The target is an AraC-like ligand binding domain-containing protein.

Target sequence: MTPTALGAVVPENAVRFLGHDTHAHDEPHLVHVVAGTAELVADGAPLTLRTHESVWLAPGVPHSVRLPGGAMALGPVLSPGVEPPVRVHRLGVVPAVTDVLTAVLCAGPVTPEQVAPFRAALEEVLRGVTGDHFVLTLPSHPVARAVAEDARRGGATLEELADRRHASARHVQRLFVEETGLPFGRWRTRAHLNVAIARLRGGSQLDAAARAAGYATRAGLLRALSRETGQPVADLARDPLAVLDRAPRDAGRGTRAARPAERLSA

Starting minibinder sequence: SEMKEFVSEMFDQVIEQAKEKGLDELVEIVKKLKKRHEKGKMSDKTALLIALALLNILRGAFGDFLQIEVAKP

The two are predicted to dock like this:
Amino acid sequence: MTPTALGAVVPENAVRFLGHDTHAHDEPHLVHVVAGTAELVADGAPLTLRTHESVWLAPGVPHSVRLPGGAMALGPVLSPGVEPPVRVHRLGVVPAVTDVLTAVLCAGPVTPEQVAPFRAALEEVLRGVTGDHFVLTLPSHPVARAVAEDARRGGATLEELADRRHASARHVQRLFVEETGLPFGRWRTRAHLNVAIARLRGGSQLDAAARAAGYATRAGLLRALSRETGQPVADLARDPLAVLDRAPRDAGRGTRAARPAERLSA
Amino acid sequence: SEMKEFVSEMFDQVIEQAKEKGLDELVEIVKKLKKRHEKGKMSDKTALLIALALLNILRGAFGDFLQIEVAKP
Repeated sequence: MTPTALGAVVPENAVRFLGHDTHAHDEPHLVHVVAGTAELVADGAPLTLRTHESVWLAPGVPHSVRLPGGAMALGPVLSPGVEPPVRVHRLGVVPAVTDVLTAVLCAGPVTPEQVAPFRAALEEVLRGVTGDHFVLTLPSHPVARAVAEDARRGGATLEELADRRHASARHVQRLFVEETGLPFGRWRTRAHLNVAIARLRGGSQLDAAARAAGYATRAGLLRALSRETGQPVADLARDPLAVLDRAPRDAGRGTRAARPAERLSA
Repeated sequence: SEMKEFVSEMFDQVIEQAKEKGLDELVEIVKKLKKRHEKGKMSDKTALLIALALLNILRGAFGDFLQIEVAKP
């Protein structure tokens, strides 16, 4: 650290110009682009982040950053244990992340006590965009598991999906009920709704969340949310996240005892 | 515009504080950033956020929470 650089004044908060050579942190952290483009190598693989995009890095992931002219990026350090589902987890654009980090830049918190609520707000956003609202069991039978994976990508009928696997729709439906506690249609609906809810928690508008989940309209999304949560469409239309946060995660009729389950991963 | 003038004044505050701290290299960098903004090579929003980040860094903000990367002009 030299006495003539910005780093000499505030070493831990030094503004870097031109990015940085490969390093790693003991803590999980985020790389977020405020403006322009950042070119990274993370865990040995190149990636490009454009304006408002983020990548979430596990502890110990080696990474380097280069900034072509006119770019600005932020590297918030996260609390221990706030780790991504994979070592290098691309978030894309999450408006709530942009909002929190912009608020940090404007507020300029100095003390650890002033910093703590901003770090917590960022971490809550990250948990919201990666956690499933409805806890879903993945089927264990190979045919049902393959149907479950196919169903996430589209709206093919159960009959079509079962036929691809040389099984009857009746057989696959029974496997879904027995192994997940939900009929196929409800299981798929909740899987798609989890995508929409994650987008809403990240600050997306209802129309964008609906598209991400495969719904043609916000009305279709709201009807599906209403059916699966038991909450009125009107309340969900006004403030979907407030309603979801206070509604039981399983608003259906009594749930059978769950089999050992693997969380659904997208 | 009013926003462009506000950002220009913020860059001037950054320059003044950097001079007070004897950070001559930073002074020259911020002068170049201000000029790029004046010539329309940087949006008002981007320039505002850079100026705010630099001003707050000079005041000791962010602690160990936030690393900041800015492309050299």

Every structure and binding effect here is a computed prediction, not a measurement.

Does the mutant L33Y, E69F, P73E undermine what the starting design already does well? No, it is predicted to build on it. Binder Leu33 has no steady partner, whereas Tyr33 rests against target Gly70 and hydrogen-bonds to the target's Ala71 backbone. On the binder's strand, Phe69 gives up Glu69's salt bridge to target Arg16 but covers target Ala73, Leu74 and Gly75. The binder's terminal Glu73 only grazes the target. The added packing plausibly outweighs the lost charge pair, and this mutant becomes the baseline.

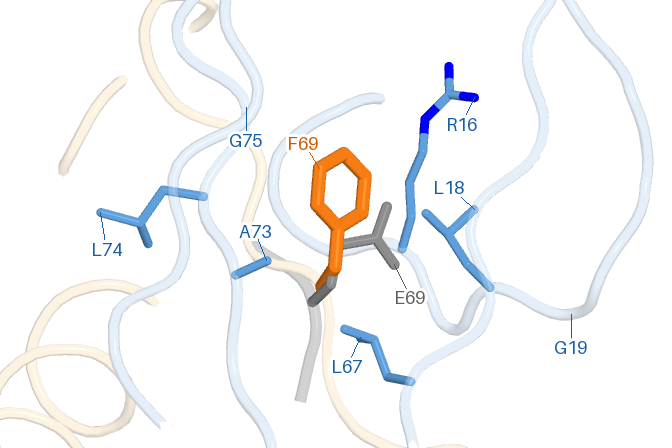
E69F near target Arg16, Ala73 and Leu74, with the old side chain gray, the new one orange and target residues blue. Throughout, dashed lines are the polar contacts of just the one model drawn; the discussion ignores those that don't recur across predictions.

What do I57V and Q67I do to the strength of the complex? They strengthen it, in the prediction. In the binder's third helix, Val57 keeps isoleucine's contact with target Val15. On the strand, Ile67 retains the backbone hydrogen bond to target Gly75 and adds packing against that residue and target Phe17. A branched, nonpolar side chain suits a strand, which may explain the gain. Both substitutions join the baseline.

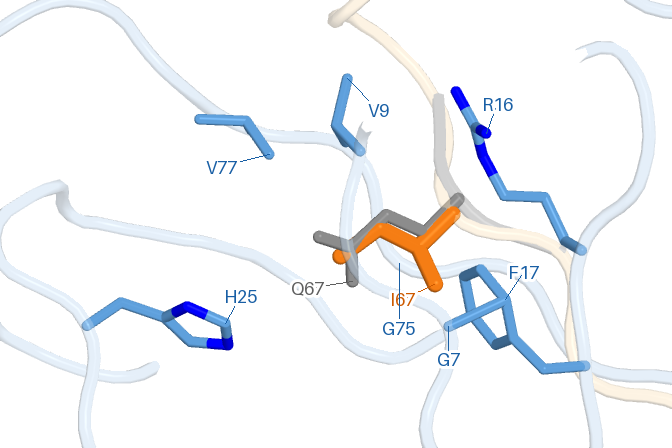
Q67I beside target Phe17 and Gly75.

We need a binder at least as good as the baseline. Does A53E, L66F, K72F clear that bar? No, it is predicted to fall far short. In the baseline, binder Ala53, Leu66 and Lys72 touch target Leu105, Pro76 and Leu18, respectively. The mutant cannot be placed reliably, so we have no new contacts to compare. A charge pressed against nonpolar target Leu105 is one suspect.

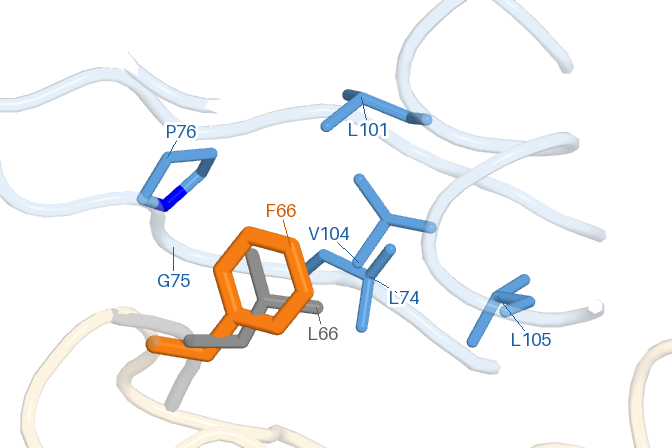
L66F near target Pro76, Val104 and Leu105.

Can we order E25F, L58E, I67H without worrying about losing binding? No, predicted binding drops sharply. Binder Phe25 reaches target Ala5 and Phe17, while binder His67 keeps its backbone bond but leaves Phe17 for target Arg16 and Val77. Binder position 58 has no steady target contact before or after. Glutamate there might disturb the binder's own fold, but the contacts do not settle the cause.

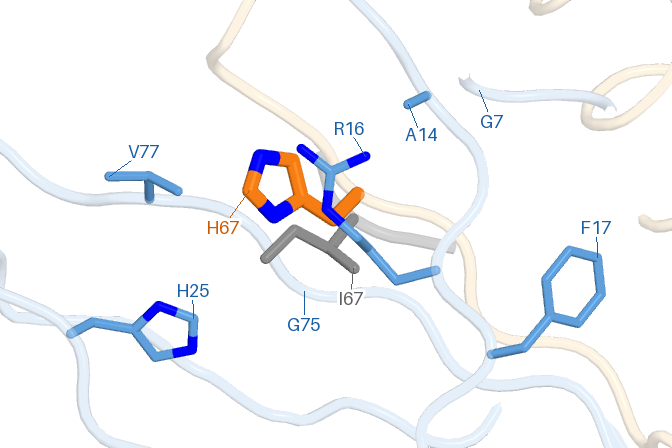
I67H among target Arg16, Phe17, Gly75 and Val77.

Is the D64Q, I68K mutant worth pursuing? No, it is predicted to bind far worse, with no trustworthy placement on the target. Binder Asp64 normally forms a salt bridge with target Arg119, and binder Ile68 lies against target Met72 and Leu74. Removing a paired charge or putting one on a nonpolar patch could each be costly.

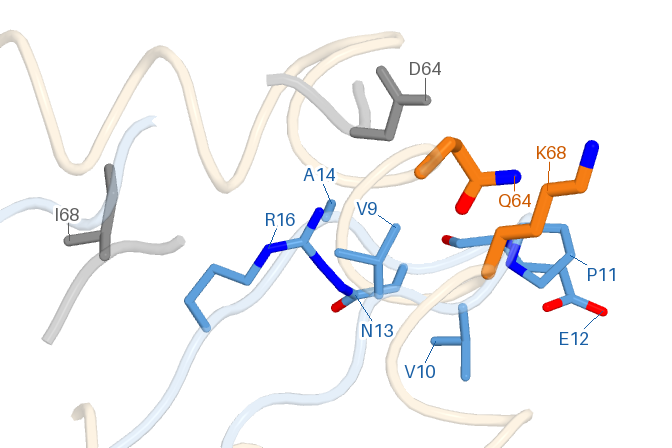
I68K and D64Q, with the mutant laid onto the baseline's pose, near target Asn13, Ala14 and Arg16.

Would T46R likely compromise the binder's hold? Yes, the modelled hold weakens. Thr46, in the binder's third helix, only brushes target Ala35. Arginine makes fuller contact there and hydrogen-bonds to the backbone of target Val34. These gains do not explain the loss, though confining a long, charged side chain may cost more than it returns.

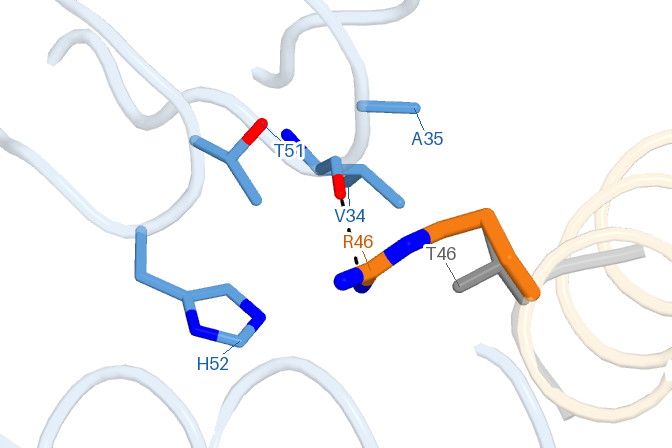
T46R beside target Val34 and Ala35.

Does T46S, R59E, A61E undermine what the baseline does well? Yes, severely, by prediction. Binder position 46 stays marginal and position 59 still lacks a steady partner. In the binder's loop, however, Ala61 sits against target Gly108, whereas Glu61 only skims target Pro109 and Val110. Neighbouring binder Phe62 loses its Gly108 contact and its backbone bond to Pro109, suggesting that this loop fits best with a small residue at 61.

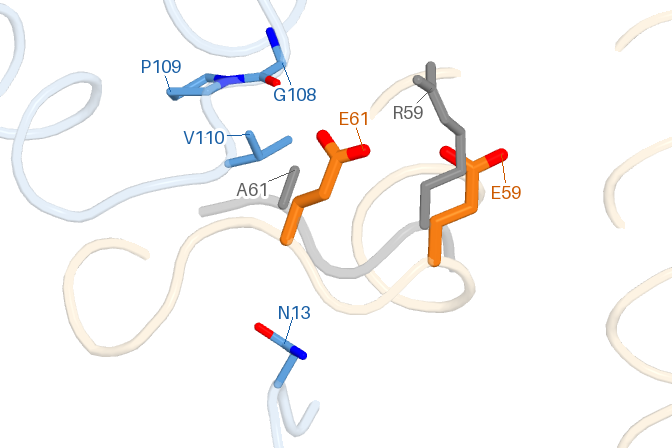
A61E and R59E near target Gly108, Pro109 and Val110.

What do V57A and F69P do to the strength of the complex? They greatly weaken the predicted binding. Binder Ala57 hardly reaches target Val15, valine's partner. Binder Pro69 loses phenylalanine's packing against target Phe17, His20, Ala73 and Leu74, and the backbone bond to Ala73. The backbone bond between binder Ala71 and target Ala71 goes too. Proline has no amide hydrogen to donate, so it probably disrupts the strand pairing.

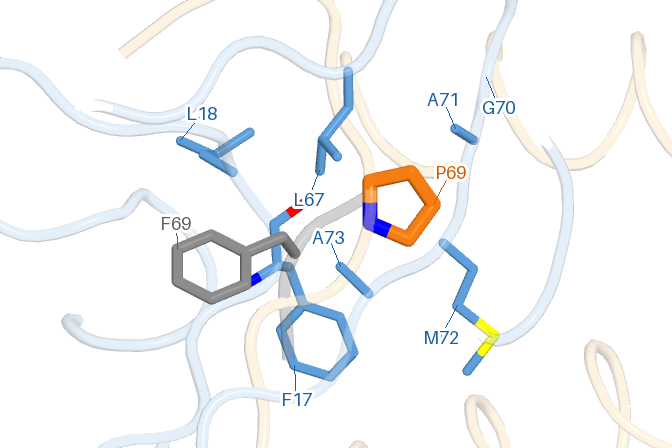
F69P near target Leu67, Gly70 and Ala73.

Does E25N, N56F, I67S at least match the baseline? No, its predicted binding falls well below that bar. Binder Asn56 normally hydrogen-bonds to the backbone of target Leu105 and touches target Gly108, while binder Ile67 engages target Phe17 and Gly75. None of the new residues holds a steady contact. The binder shifts, and its Asp64 loses target Arg119, perhaps because helix and strand are loosened together.

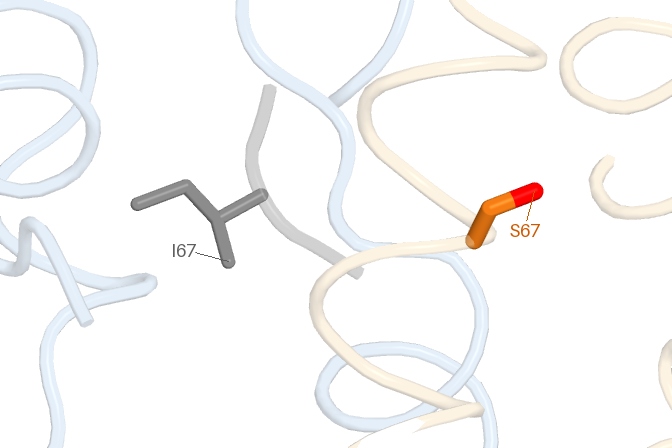
I67S, with the baseline binder laid onto the mutant's pose and no target residue near enough to draw.

Can we safely order F62L, I68V? No, binding is expected to drop. Binder Leu62 keeps the backbone bond to target Pro109 but loses the ring's packing across target Val104, Leu105, Gly108 and Pro109. Binder Val68 keeps target Meth72's company but no longer reaches target Leu74. Smaller side chains seem to fill this surface less well, though this pair cannot tell us which matters.

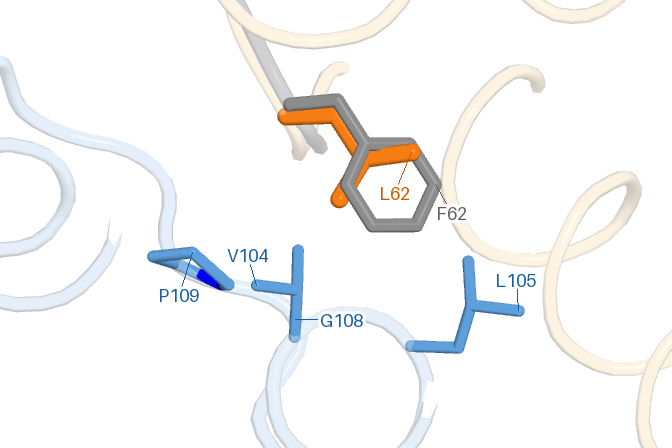
F62L beside target Val104, Leu105, Gly108 and Pro109.

Is L66F, V70T worth pursuing for binding? No, the prediction is that it binds worse. Binder Phe66 keeps target Pro76 and adds target Leu101 and Val104, while binder position 70 makes only light contact either way. Yet binder Phe65 loses target Phe118, and binder Ala71 loses its backbone bond. A local gain may thus come at the expense of the neighbours' fit.

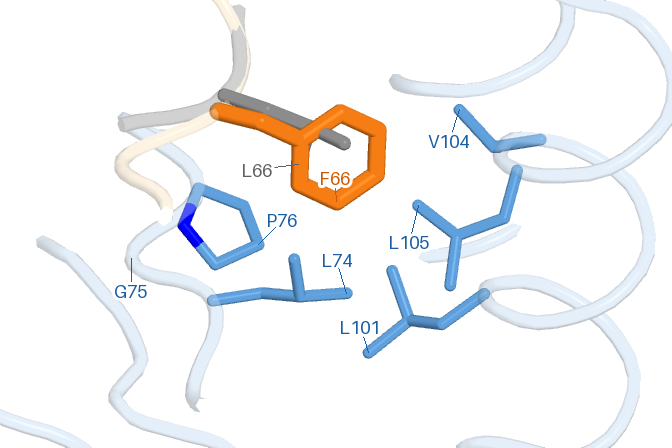
L66F beside target Pro76, Leu101 and Val104.

Would L26D with I68V compromise the hold? Unlikely; the predicted hold stays about the same, and we keep the baseline. Binder Asp26 touches target Phe17, where leucine has no steady contact, and this time binder Val68 retains target Met72 and Leu74. Valine therefore looks tolerable at 68, which points to F62L as the likelier cause of the earlier loss, unless Asp26 is compensating here.

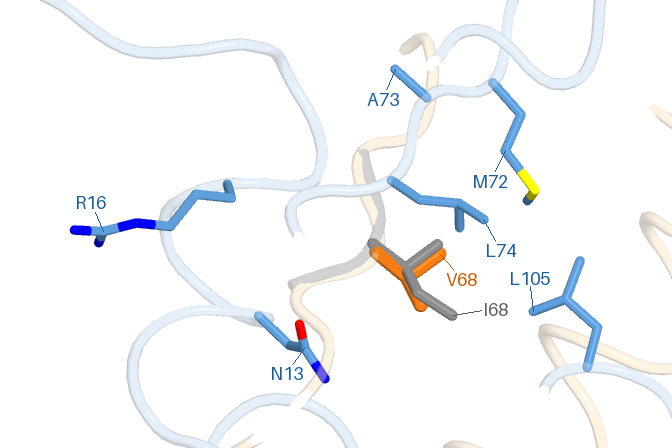
I68V near target Met72 and Leu74.

Do L54R and F62D undermine the baseline's strengths? Yes, predicted binding is far poorer, and no dependable arrangement emerges. Binder Leu54 normally meets target Met72, and binder Phe62 covers the patch around target Val104 and Leu105. Both substitutions put charge where nonpolar packing was, a likely reason for the loss.

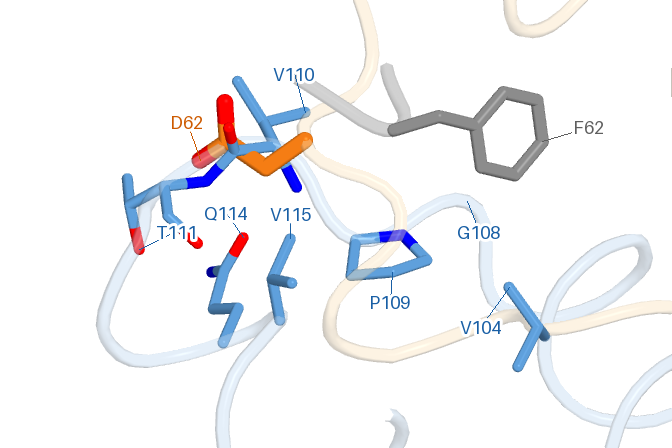
F62D, with the mutant laid onto the baseline's pose, near target Val104, Gly108 and Pro109.

What do R59Y and K72I do to the complex? They are predicted to weaken it. Binder Tyr59, like arginine, finds no steady partner, and binder Ile72 only grazes target Leu18, which lysine lies against. Binder Leu54 and Ile68 also lose target Met72. Lysine's longer reach may matter, but neither substitution is tested alone.

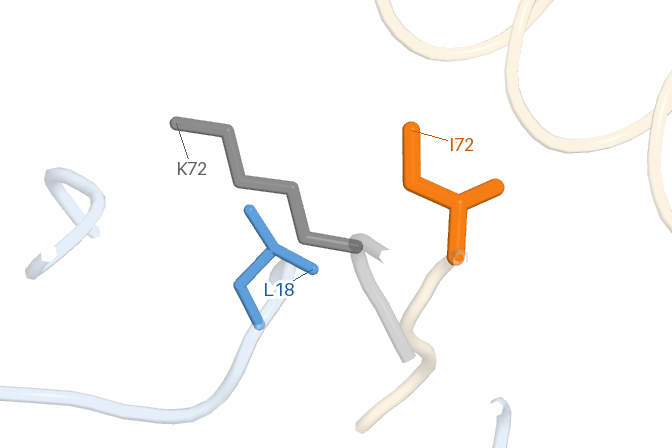
K72I beside target Leu18.

Does E25D, A53E, L58K clear the bar set by the baseline? No, it misses widely in the prediction and cannot be positioned with confidence. In the baseline, binder Glu25 brushes target Thr4, binder Leu58 has no steady partner, and binder Ala53 meets target Leu105. Both mutants carrying A53E fare badly, but so do both with a charge at 58, so either could be responsible.

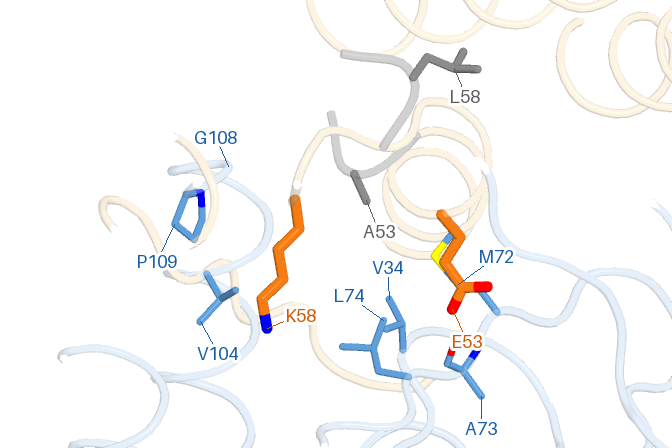
A53E and L58K, with the mutant laid onto the baseline's pose, near target Met72, Leu74 and Val104.

Can we order L23D without fear of losing binding? Yes, predicted binding improves. In a binder loop, Leu23 touches target Pro3, whereas Asp23 forms a salt bridge with target Arg16, as binder Glu25 now does too. Binder Ile68 gains a backbone bond to target Leu18. Some packing is lost elsewhere, but the charge pairing appears to outweigh it. L23D enters the baseline.

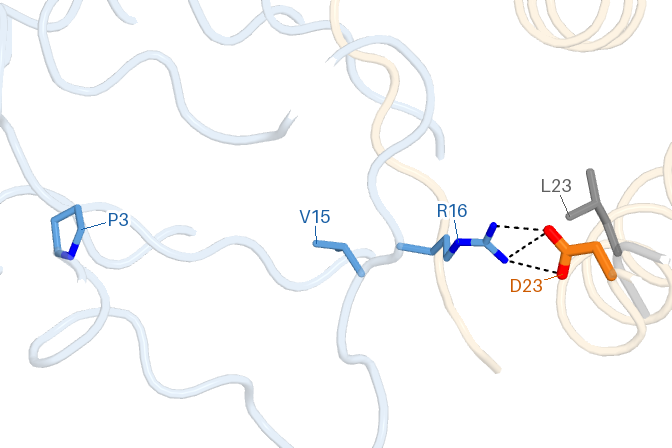
L23D near target Pro3, Val15 and Arg16.

Is Y33I worth pursuing? No, it is computed to bind far worse. In the binder's second helix, isoleucine loses tyrosine's contact with target Gly70 and its hydrogen bond to target Ala71. The salt bridges to target Arg16 vanish as well. This lone substitution suggests that tyrosine's reach and hydroxyl help position the whole helix.

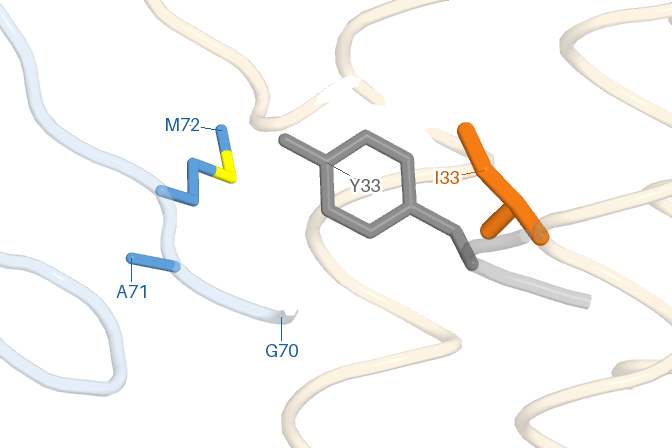
Y33I beside target Gly70, Ala71 and Met72.

So which design comes out best? It carries L23D, L33Y, I57V, Q67I, E69F and P73E, and is predicted to bind far better than the start, with a confidently modelled interface.

Final sequence: SEMKEFVSEMFDQVIEQAKEKGDDELVEIVKKYKKRHEKGKMSDKTALLIALALLNVLRGAFGDFLIIFVAKE

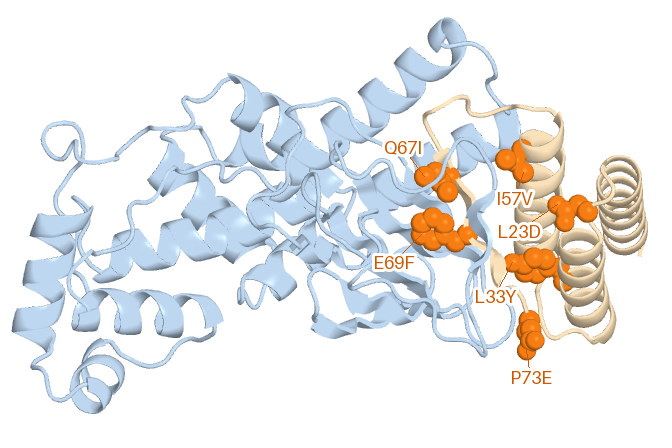
The whole final complex, with the target pale blue, the binder pale orange and side chains that differ from the start as orange spheres.

What, then, does this target want? The predictions favor a binder strand that pairs with the target's backbone and carries nonpolar side chains, as Leu66 through Val70 do, with isoleucine or possibly valine at 68. They favor aromatic rings at binder positions 62 and 65 against the surface around target Val104, small residues at 53 and 61, leucine at 54, and Asn56 to bond with the target's backbone. Single substitutions most clearly support binder Tyr33 and an aspartate at 23 facing target Arg16, while binder Asp64 supplies a partner for target Arg119.

The predictions disfavor arginine at binder position 46 and, on the less certain evidence of combined substitutions, proline in the strand and charge at 53, 54, 58, 61, 62 or 68. They favor charge where an opposite charge awaits it, and extra bulk only where the backbone pairing survives.